The target is protein GrpE from Gammaproteobacteria.

Target sequence: MSEEEVKPESEEEQVAEESTETVAAESDVAEETTEEATEATVEESAEEVAEPTNAEMVEQAKAQAADYLDRMTRMQAEMDNLRKRTARDVSNARKFALEPFAKELLAVADSIDLGLNAAKDSDDVSSLIEGMELTRKQLFGTLEKFNVEVMDAMGVKFDPEQHEAMTMVPNPEMEPNTVMDVIQKGYTLNGRLLRPARVIVSSS

Starting minibinder: SKLKNLKKKLSIINIFLRLLEQILAIIKKMKAIDDDDDDSDELESIIKILKSRIKDVKEEAREVEEKIAEAESQ

A model of the two together, with the target as the first chain:
């Protein structure tokens, strides 16, 4: 592999095994032959390699053309794979850049929920409450299209990578370490933790 | 008292108005950094909804302020 260009990623080990399979590829030289047979074989091989005929030149050109076509086809496939991978990486980076804003929106949504709870005892604001609930629903509908998803934490096994246990409560009707209640909803962005669910966990 | 109830209602209206304006500001920042046309259309749709809701809430706040001023003049 020459250092100055191609070989940064060529696993082709110099198609020496059968590529140029021109006379150079017949280097199975190591056959444990007698010295006379070995020398005679080497001399004849060297003589044949030294002067290719016109027919041999045509076959070499055909083999080289086939090799270039094969290399081109592989390069096109690798370029297509690189393009697909690059597109995925750009898409993921774009979605990741939105994470801080999604976190801010969840905090505001929690404040909306607090405000709705504080207002629900007043009859004078029922239409305002209905409008805010609709707006909250529309906001989360938009967040879903950006792959912000709420965790389904009720009744699953406690997972410290995704849940934050606020307390543990004895519950003989459940297996130990099972989520009994969700105090604050958790969310993911593209499968990645955005905010853990705050939960109450069973103990034995 | 009627005046006390009106002032409580205005306080609730102003809290929600502030929250709506916070959401709108965040969504506008998201739209400014997102160069995907499909995402931009989605963000523009919610911006339109938020602006309409803010307009409605501001109108309700003005109506309650007028009722408070009327009650205080009695």
């Amino acid at each position: 592999m020459s250092e100055e260009e191609v070989k940064p990623e060529s696993e082709e080990e110099q198609v020496a095994e059968e590529s140029t399979e021109t006379v150079a590829a017949e280097s199975d030289v190591a056959e444990e032959t007698t010295e006379e047979a070995t020398e005679a074989t080497v001399e004849e091989s060297a003589e044949e390699v030294a002067e290719p005929t016109n027919a041999e030149m045509v076959e070499q050109a055909k083999a080289q053309a086939a090799d270039y076509l094969d290399r081109m086809t592989r390069m096109q496939a690798e370029m297509d794979n690189l393009r697909k991978r690059t597109a995925r990486d750009v898409s993921n980076a774009r979605k990741f850049a939105l994470e801080p804003f999604a976190k801010e929106l969840l905090a505001v949504a929690d404040s909306i929920d607090l405000g709705l709870n504080a207002a629900k005892d007043s009859d004078d604001v029922s239409s305002l409450i209905e409008g805010m609930e609709l707006t909250r629903k529309q906001l989360f509908g938009t967040l879903e299209k950006f792959n912000v998803e709420v965790m389904d934490a009720m009744g699953v096994k406690f997972d410290p990578e995704q849940h934050e246990a606020m307390t543990m409560v004895p519950n003989p009707e459940m297996e130990p370490n099972t989520v009994m209640d969700v105090i604050q909803k958790g969310y993911t962005l593209n499968g990645r933790l955005l905010r853990p669910a705050r939960v109450i966990v069973s103990s034995s | 008292s009627k005046l006390k109830n009106l002032k409580k209602k205005l306080s609730i209206i102003n809290i929600f108005l502030r929250l709506l304006e916070q959401i709108l500001a965040i969504i506008k920042k998201m739209k400014a950094i997102d160069d995907d046309d499909d995402d931009s259309d989605e963000l523009e749709s919610i911006i339109k909804i938020l602006k309409s809701r803010i307009k409605d809430v501001k109108e309700e706040a003005r109506e309650v302020e007028e009722k408070i001023a009327e009650a205080e003049s009695q």

All structures and binding outcomes here are computed predictions, not measurements.

## Trial 1

The starting design is the first template, and it receives Phe16Asn, Leu19Gln and Lys29Trp in its first helix. Phe16 lies against the target's Gly115, Leu116, Leu128 and Met132, Leu19 against Val108, Ser111 and Ile112, and Lys29 against Phe101. Predicted binding is far weaker, and the binder cannot be placed reliably. Putting polar amides on a largely hydrophobic surface is a likely cause.

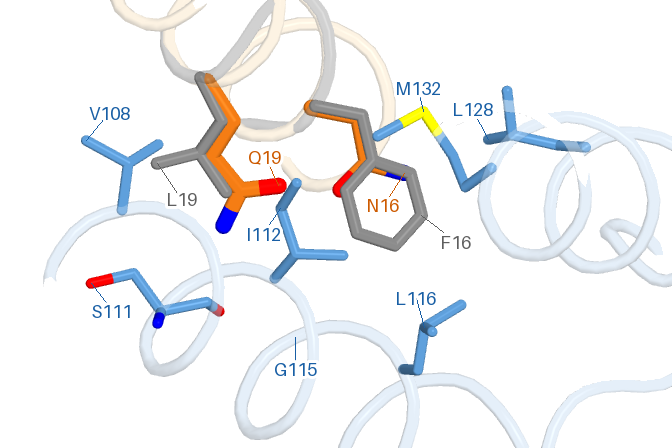
Phe16Asn and Leu19Gln overlaid on the template's pose near Ile112 and Met132, with old side chains gray, new ones orange and target residues blue. These views use one predicted model apiece and draw its polar contacts as dashes; some don't hold up in repeat predictions, and the text doesn't count them.

## Trial 2

Phe16Leu is combined with Asp35Gln and Ile46Ser. The binder's loop residue Asp35 forms a salt bridge with the target's Arg94, and Ile46, in the second helix, touches Gln138 and Thr142. The variant scores far below the template. Its pose is uncertain, and lost charge pairing or lost nonpolar bulk could each contribute.

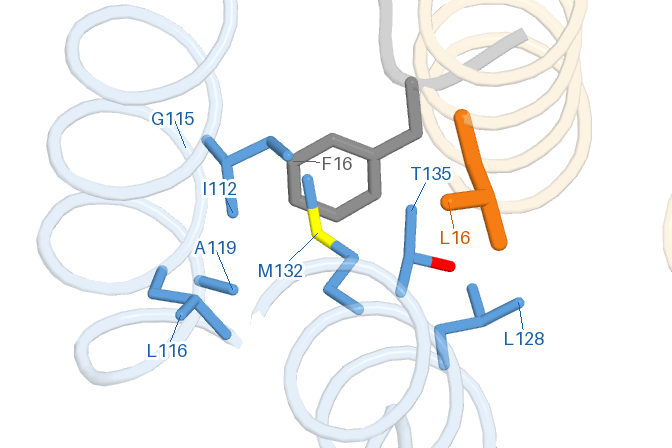
Phe16Leu near the target's Leu116, Leu128 and Met132.

## Trial 3

Ile26Phe alters a contact with the target's Phe101, Glu104 and Leu105, while Arg53Pro replaces a second-helix residue that touches Gly131 and hydrogen-bonds to Thr135. Predicted affinity falls sharply. No dependable pose emerges, perhaps because proline disrupts the helix, though the larger ring at 26 may also matter.

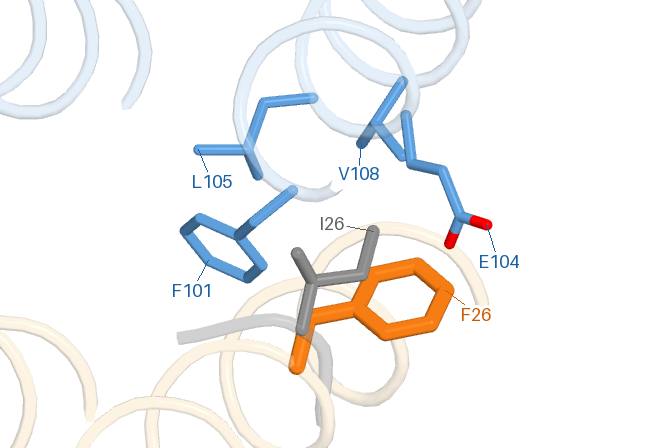
Ile26Phe beside the target's Phe101, Glu104 and Leu105.

## Trial 4

Ile26Tyr and Ile33Trp change two residues flanking the target's Phe101, with Ile33 also touching Leu98. The pair is predicted to be deleterious. Tyr26 adds a hydrogen bond to the Phe101 backbone and Trp33 extends to Arg94 and Ala97, but the binder's Leu19 loses Val108 as Ile23 gains Ile112. The bulky rings may shift the helix, although the contacts do not clearly explain the loss.

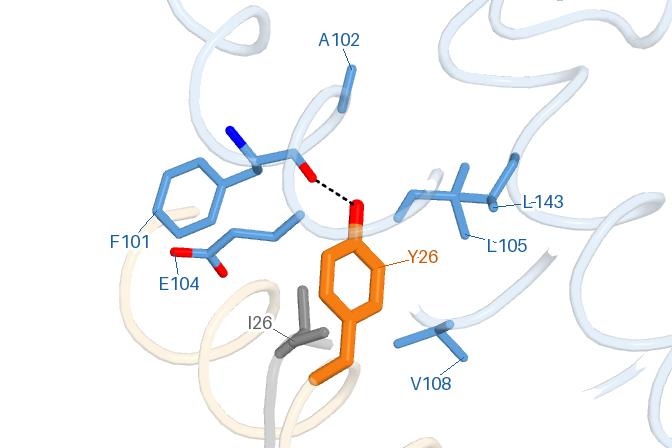
Ile26Tyr near the target's Phe101, Glu104 and Leu105.

## Trial 5

The mutations are Asn5Lys, Phe16Ile and Arg53Thr. Asn5 only grazes the target's Asp124, whereas Phe16 covers the Leu116 and Met132 patch and Arg53 bonds to Thr135. Together they are predicted to weaken binding greatly. The binding mode is unresolved; shorter, beta-branched residues at 16 and 53 may fail to reach the target.

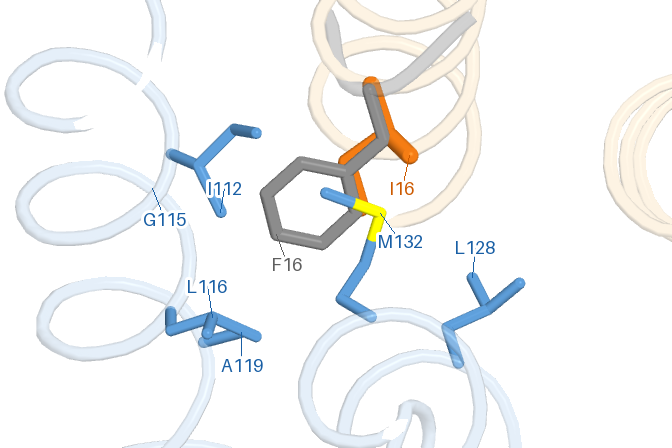
Phe16Ile facing the target's Leu116, Leu128 and Met132.

## Trial 6

Leu19Met and Gln22His sit by the target's Val108, which Leu19 contacts and Gln22 just brushes. This variant scores below the template. His22 meets Val108 and hydrogen-bonds to Glu104, while Met19 keeps Ser111 and Ile112 but loses Val108. Leucine's shape may suit this spot better.

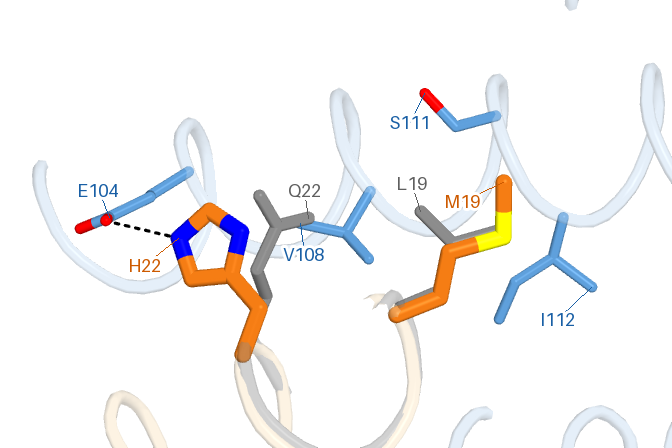
Leu19Met and Gln22His with the target's Glu104, Val108, Ser111 and Ile112.

## Trial 7

Leu19Ile changes the same Val108 contact, and Asp36Pro replaces a loop residue resting on the target's Arg94. Predicted binding is weaker. Ile19 also loses Val108, and Pro36 makes no lasting contact. Elsewhere, the binder's Asp39 leaves Phe146 and Glu60 reaches Leu128. Poorer fit at 19 or an altered loop could be responsible.

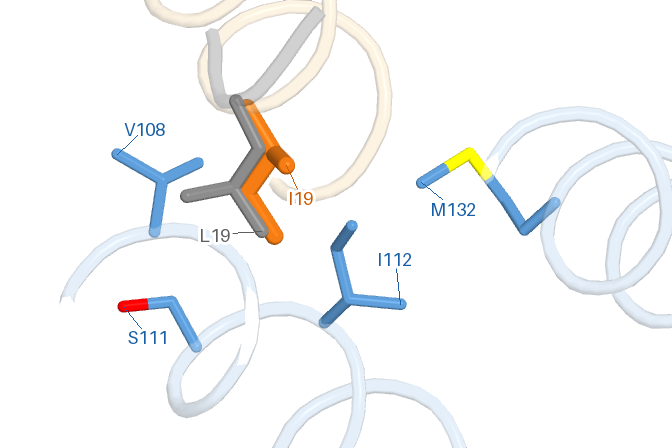
Leu19Ile near the target's Val108, Ser111 and Ile112.

## Trial 8

Lys29Leu and Arg53Gln remove positive charges from residues touching the target's Phe101 and Thr135, respectively. The combination is predicted to be strongly deleterious. With no trustworthy pose the cause is unclear, though both replacements shorten a long side chain.

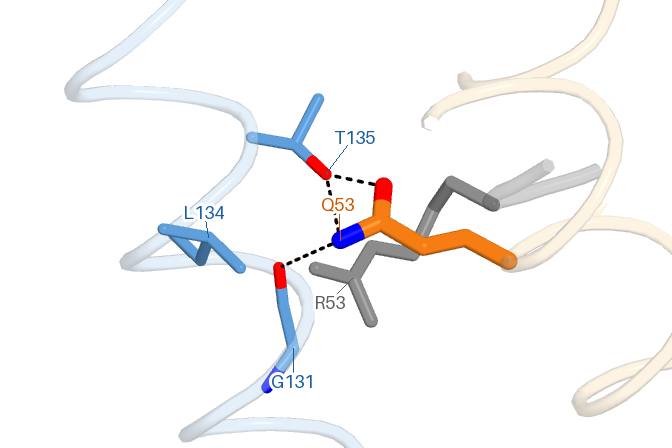
Arg53Gln beside the target's Gly131, Leu134 and Thr135.

## Trial 9

Phe16Pro targets the ring over the Met132 patch, and Ile23Lys replaces a residue nestled among the target's Leu105, Val108 and Leu139. Predicted affinity falls steeply, leaving no credible pose. A mid-helix proline and a buried charge are both plausible causes.

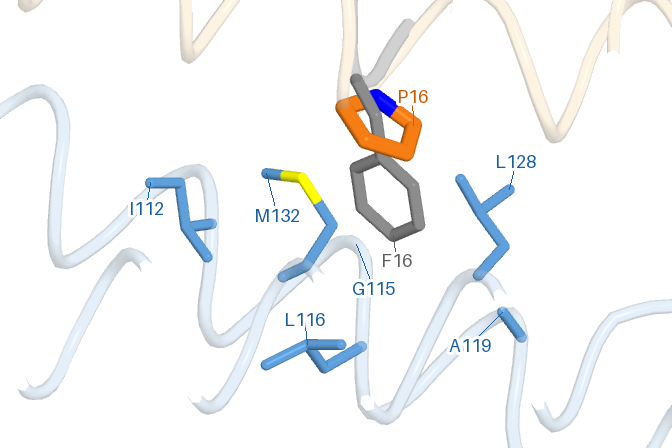
Phe16Pro overlaid on the template's pose near the target's Leu116, Leu128 and Met132.

## Trial 10

Phe16Leu returns with Asp39Asn, at a second-helix position touching the target's Phe146. The pair is predicted to be neutral, and the template stays. Leu16 keeps Leu116, Leu128 and Met132 but not Gly115, and Asn39 keeps Phe146. The binder's Ile12 loses Val125, while Arg53 settles against Met132 and Thr135, possibly compensating for the smaller residue at 16.

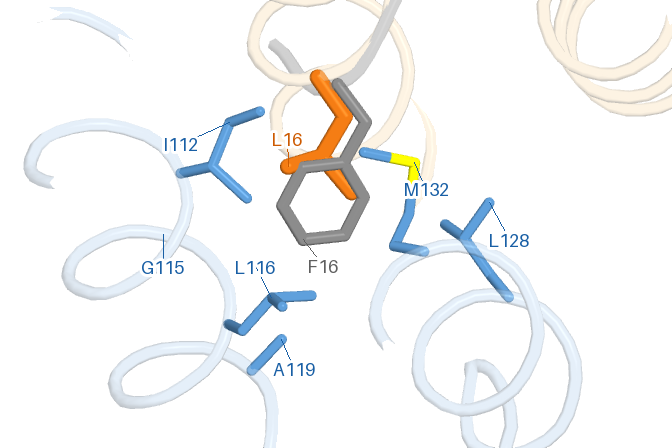
Phe16Leu among the target's Gly115, Leu116, Leu128 and Met132.

## Trial 11

Here Phe16Leu accompanies Glu42Arg. The binder's Glu42 touches the target's Phe146 and forms a salt bridge with Lys145. The variant scores far below the template. Arg42 puts a positive charge next to Lys145, and Leu16 retains only Met132. Since Leu16 is tolerated in trial 10, repulsion is a likely contributor.

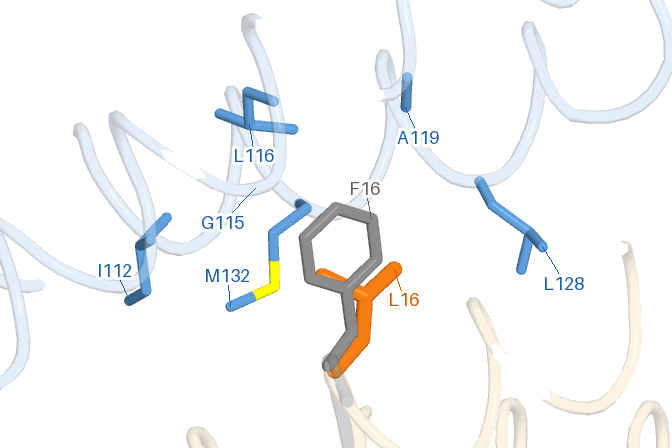
Phe16Leu with the target's Leu116, Leu128 and Met132.

## Trial 12

Asp39Leu and Glu42Ser remove the binder's acidic residues beside the target's Lys145 and Phe146. Predicted binding is essentially unchanged. Ser42 gives up the salt bridge, Leu39 keeps Phe146, and the binder's Met30 gains Leu105 and Phe146. The bridge seems dispensable here, perhaps offset by nonpolar contact.

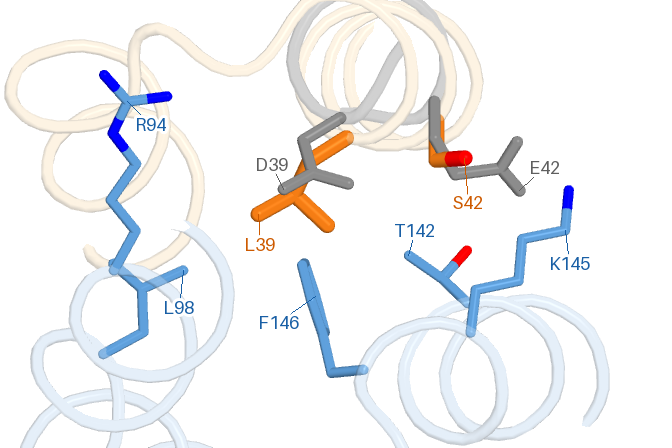
Glu42Ser and Asp39Leu near the target's Thr142, Lys145 and Phe146.

## Trial 13

Ile23Met changes the residue among the target's Leu105, Val108 and Leu139, and Lys29Arg the one against Phe101. The pair is predicted to be beneficial, and this variant becomes the template. Met23 keeps Val108 and Leu139 but loses Leu105. Arg29 stays on Phe101 and adds a salt bridge to Glu104, a plausible source of the gain, though neither mutation is tested alone.

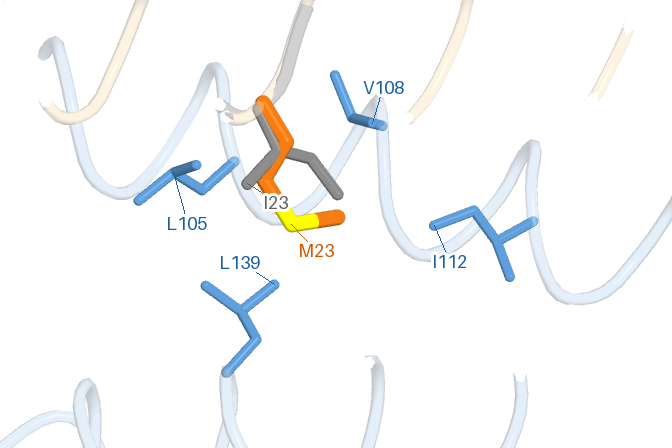
Ile23Met among the target's Leu105, Val108 and Leu139.

## Trial 14

Phe16Leu, at the Met132 patch, is now paired with Arg29Glu, at the salt bridge to the target's Glu104. Predicted binding is much weaker than the new template's. The pose is unreliable, but Glu29 would be expected to repel Glu104, and the smaller Leu16 may compound the problem.

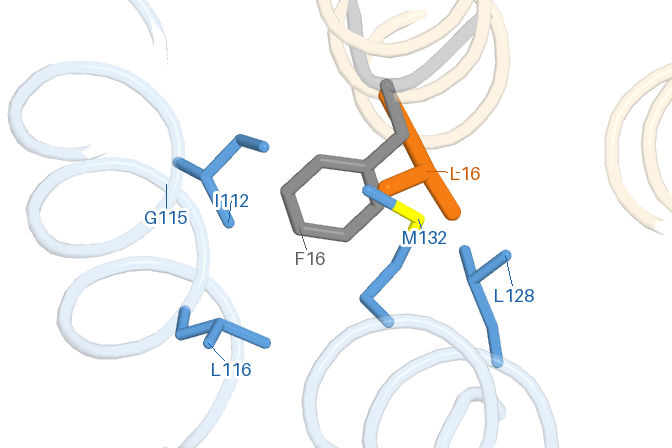
Phe16Leu overlaid on the template's pose near the target's Leu116, Leu128 and Met132.

## Trial 15

This trial makes Ile13Thr, Leu17Lys and Asp39Glu. In the template, Ile13 only skims the target's Leu128, Leu17 has no persistent contact, and Asp39 touches Phe146. The variant scores level with the template and is not adopted. The new residues behave like the old, although the binder's Glu42 loses Phe146. These positions are probably peripheral enough to accept polar side chains.

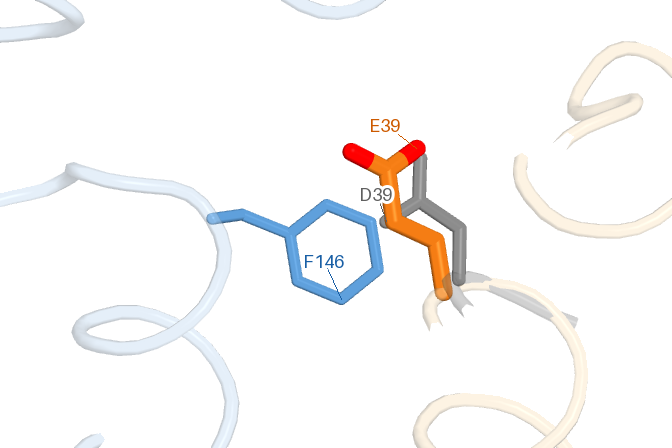
Asp39Glu beside the target's Phe146.

## Trial 16

Asp39Arg and Leu43Val alter contacts with the target's Phe146, and Leu50Ile a marginal one with Thr135. The set is predicted to be neutral and is not kept. Arg39 touches Lys145 and Phe146, and Val43 retains Phe146. The binder's Glu42 loses its salt bridge, while Asp34, Ile46 and Val57 gain Phe146, Leu139 and Leu128, respectively. The gains and losses may cancel.

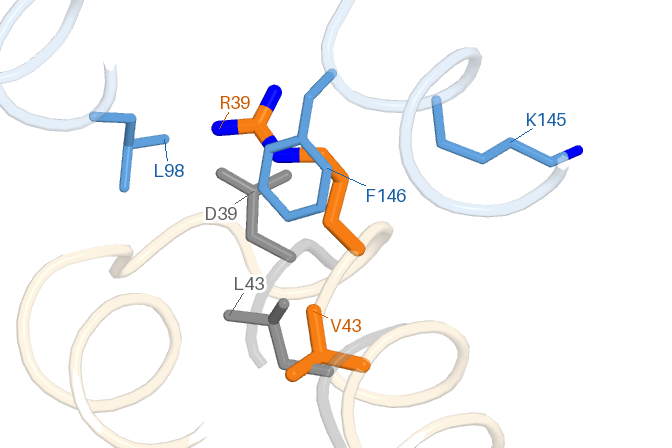
Asp39Arg and Leu43Val near the target's Leu98, Lys145 and Phe146.

## Trial 17

Asp39Leu, Ile46Met and Arg53Phe run along the second helix. Asp39 touches the target's Phe146, Ile46 meets Gln138 and Thr142, and Arg53 hydrogen-bonds to Thr135 and the Gly131 backbone. The trio is predicted to strengthen binding and becomes the template. Leu39 touches Lys145 and Phe146, Met46 trades Thr142 for Leu139, and Phe53 exchanges hydrogen bonds for contact with Leu128, Gly131 and Met132. Broader hydrophobic coverage probably outweighs the lost bonds and Leu19's lost contact with Val108, but no single mutation can be credited.

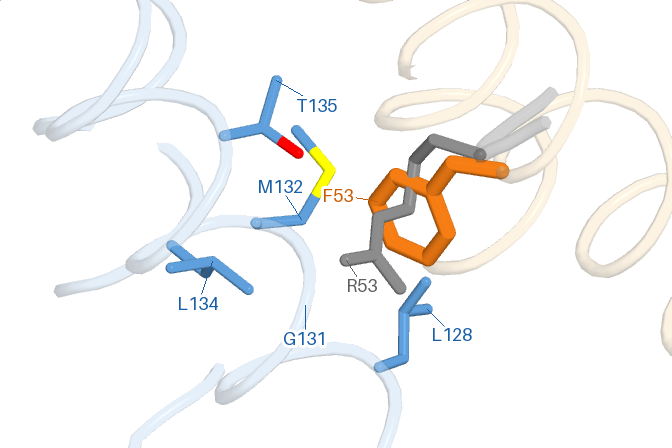
Arg53Phe against the target's Leu128, Gly131 and Met132.

## The final design

The best design carries Ile23Met, Lys29Arg, Asp39Leu, Ile46Met and Arg53Phe. It scores above the starting design, and its interface is predicted with confidence.

Final sequence: SKLKNLKKKLSIINIFLRLLEQMLAIIKRMKAIDDDDDLSDELESMIKILKSFIKDVKEEAREVEEKIAEAESQ

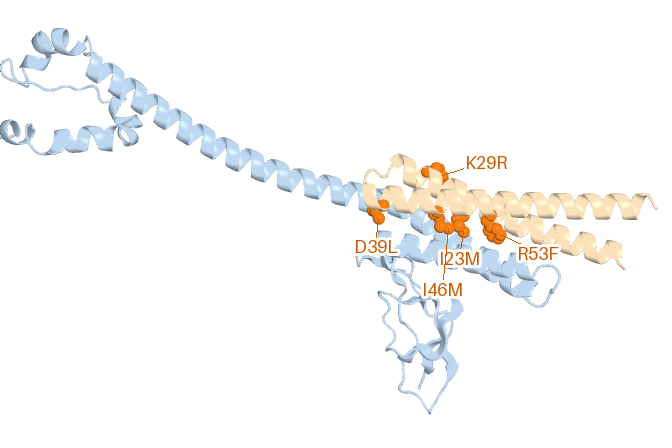
The final complex, with the target pale blue, the binder pale orange and the side chains that differ from the start as orange spheres.

## What GrpE wants from a binder

The predictions favor two helices covering the target's hydrophobic surface from Leu98 to Phe146. On the binder's first helix, they favor phenylalanine at 16 over Leu116, Leu128 and Met132, leucine at 19 by Ile112, methionine at 23 by Val108 and Leu139, and isoleucines at 26 and 33 around Phe101. Leucine at 16 is tolerated in only one combination. Arginine at 29 and aspartate at 35 complement the target's Glu104 and Arg94.

On the second helix, they favor methionine at 46 and phenylalanine at 53, reaching the target's Leu139 and Met132. Position 39 ends as leucine but accepts varied side chains, and 13 and 17 also appear permissive.

The predictions argue against helical prolines, polar residues at 16, 19 or 23, large aromatics at 26 and 33, and like charges facing the target's Glu104 or Lys145. Every trial changes several residues, so each preference is an inference from combinations.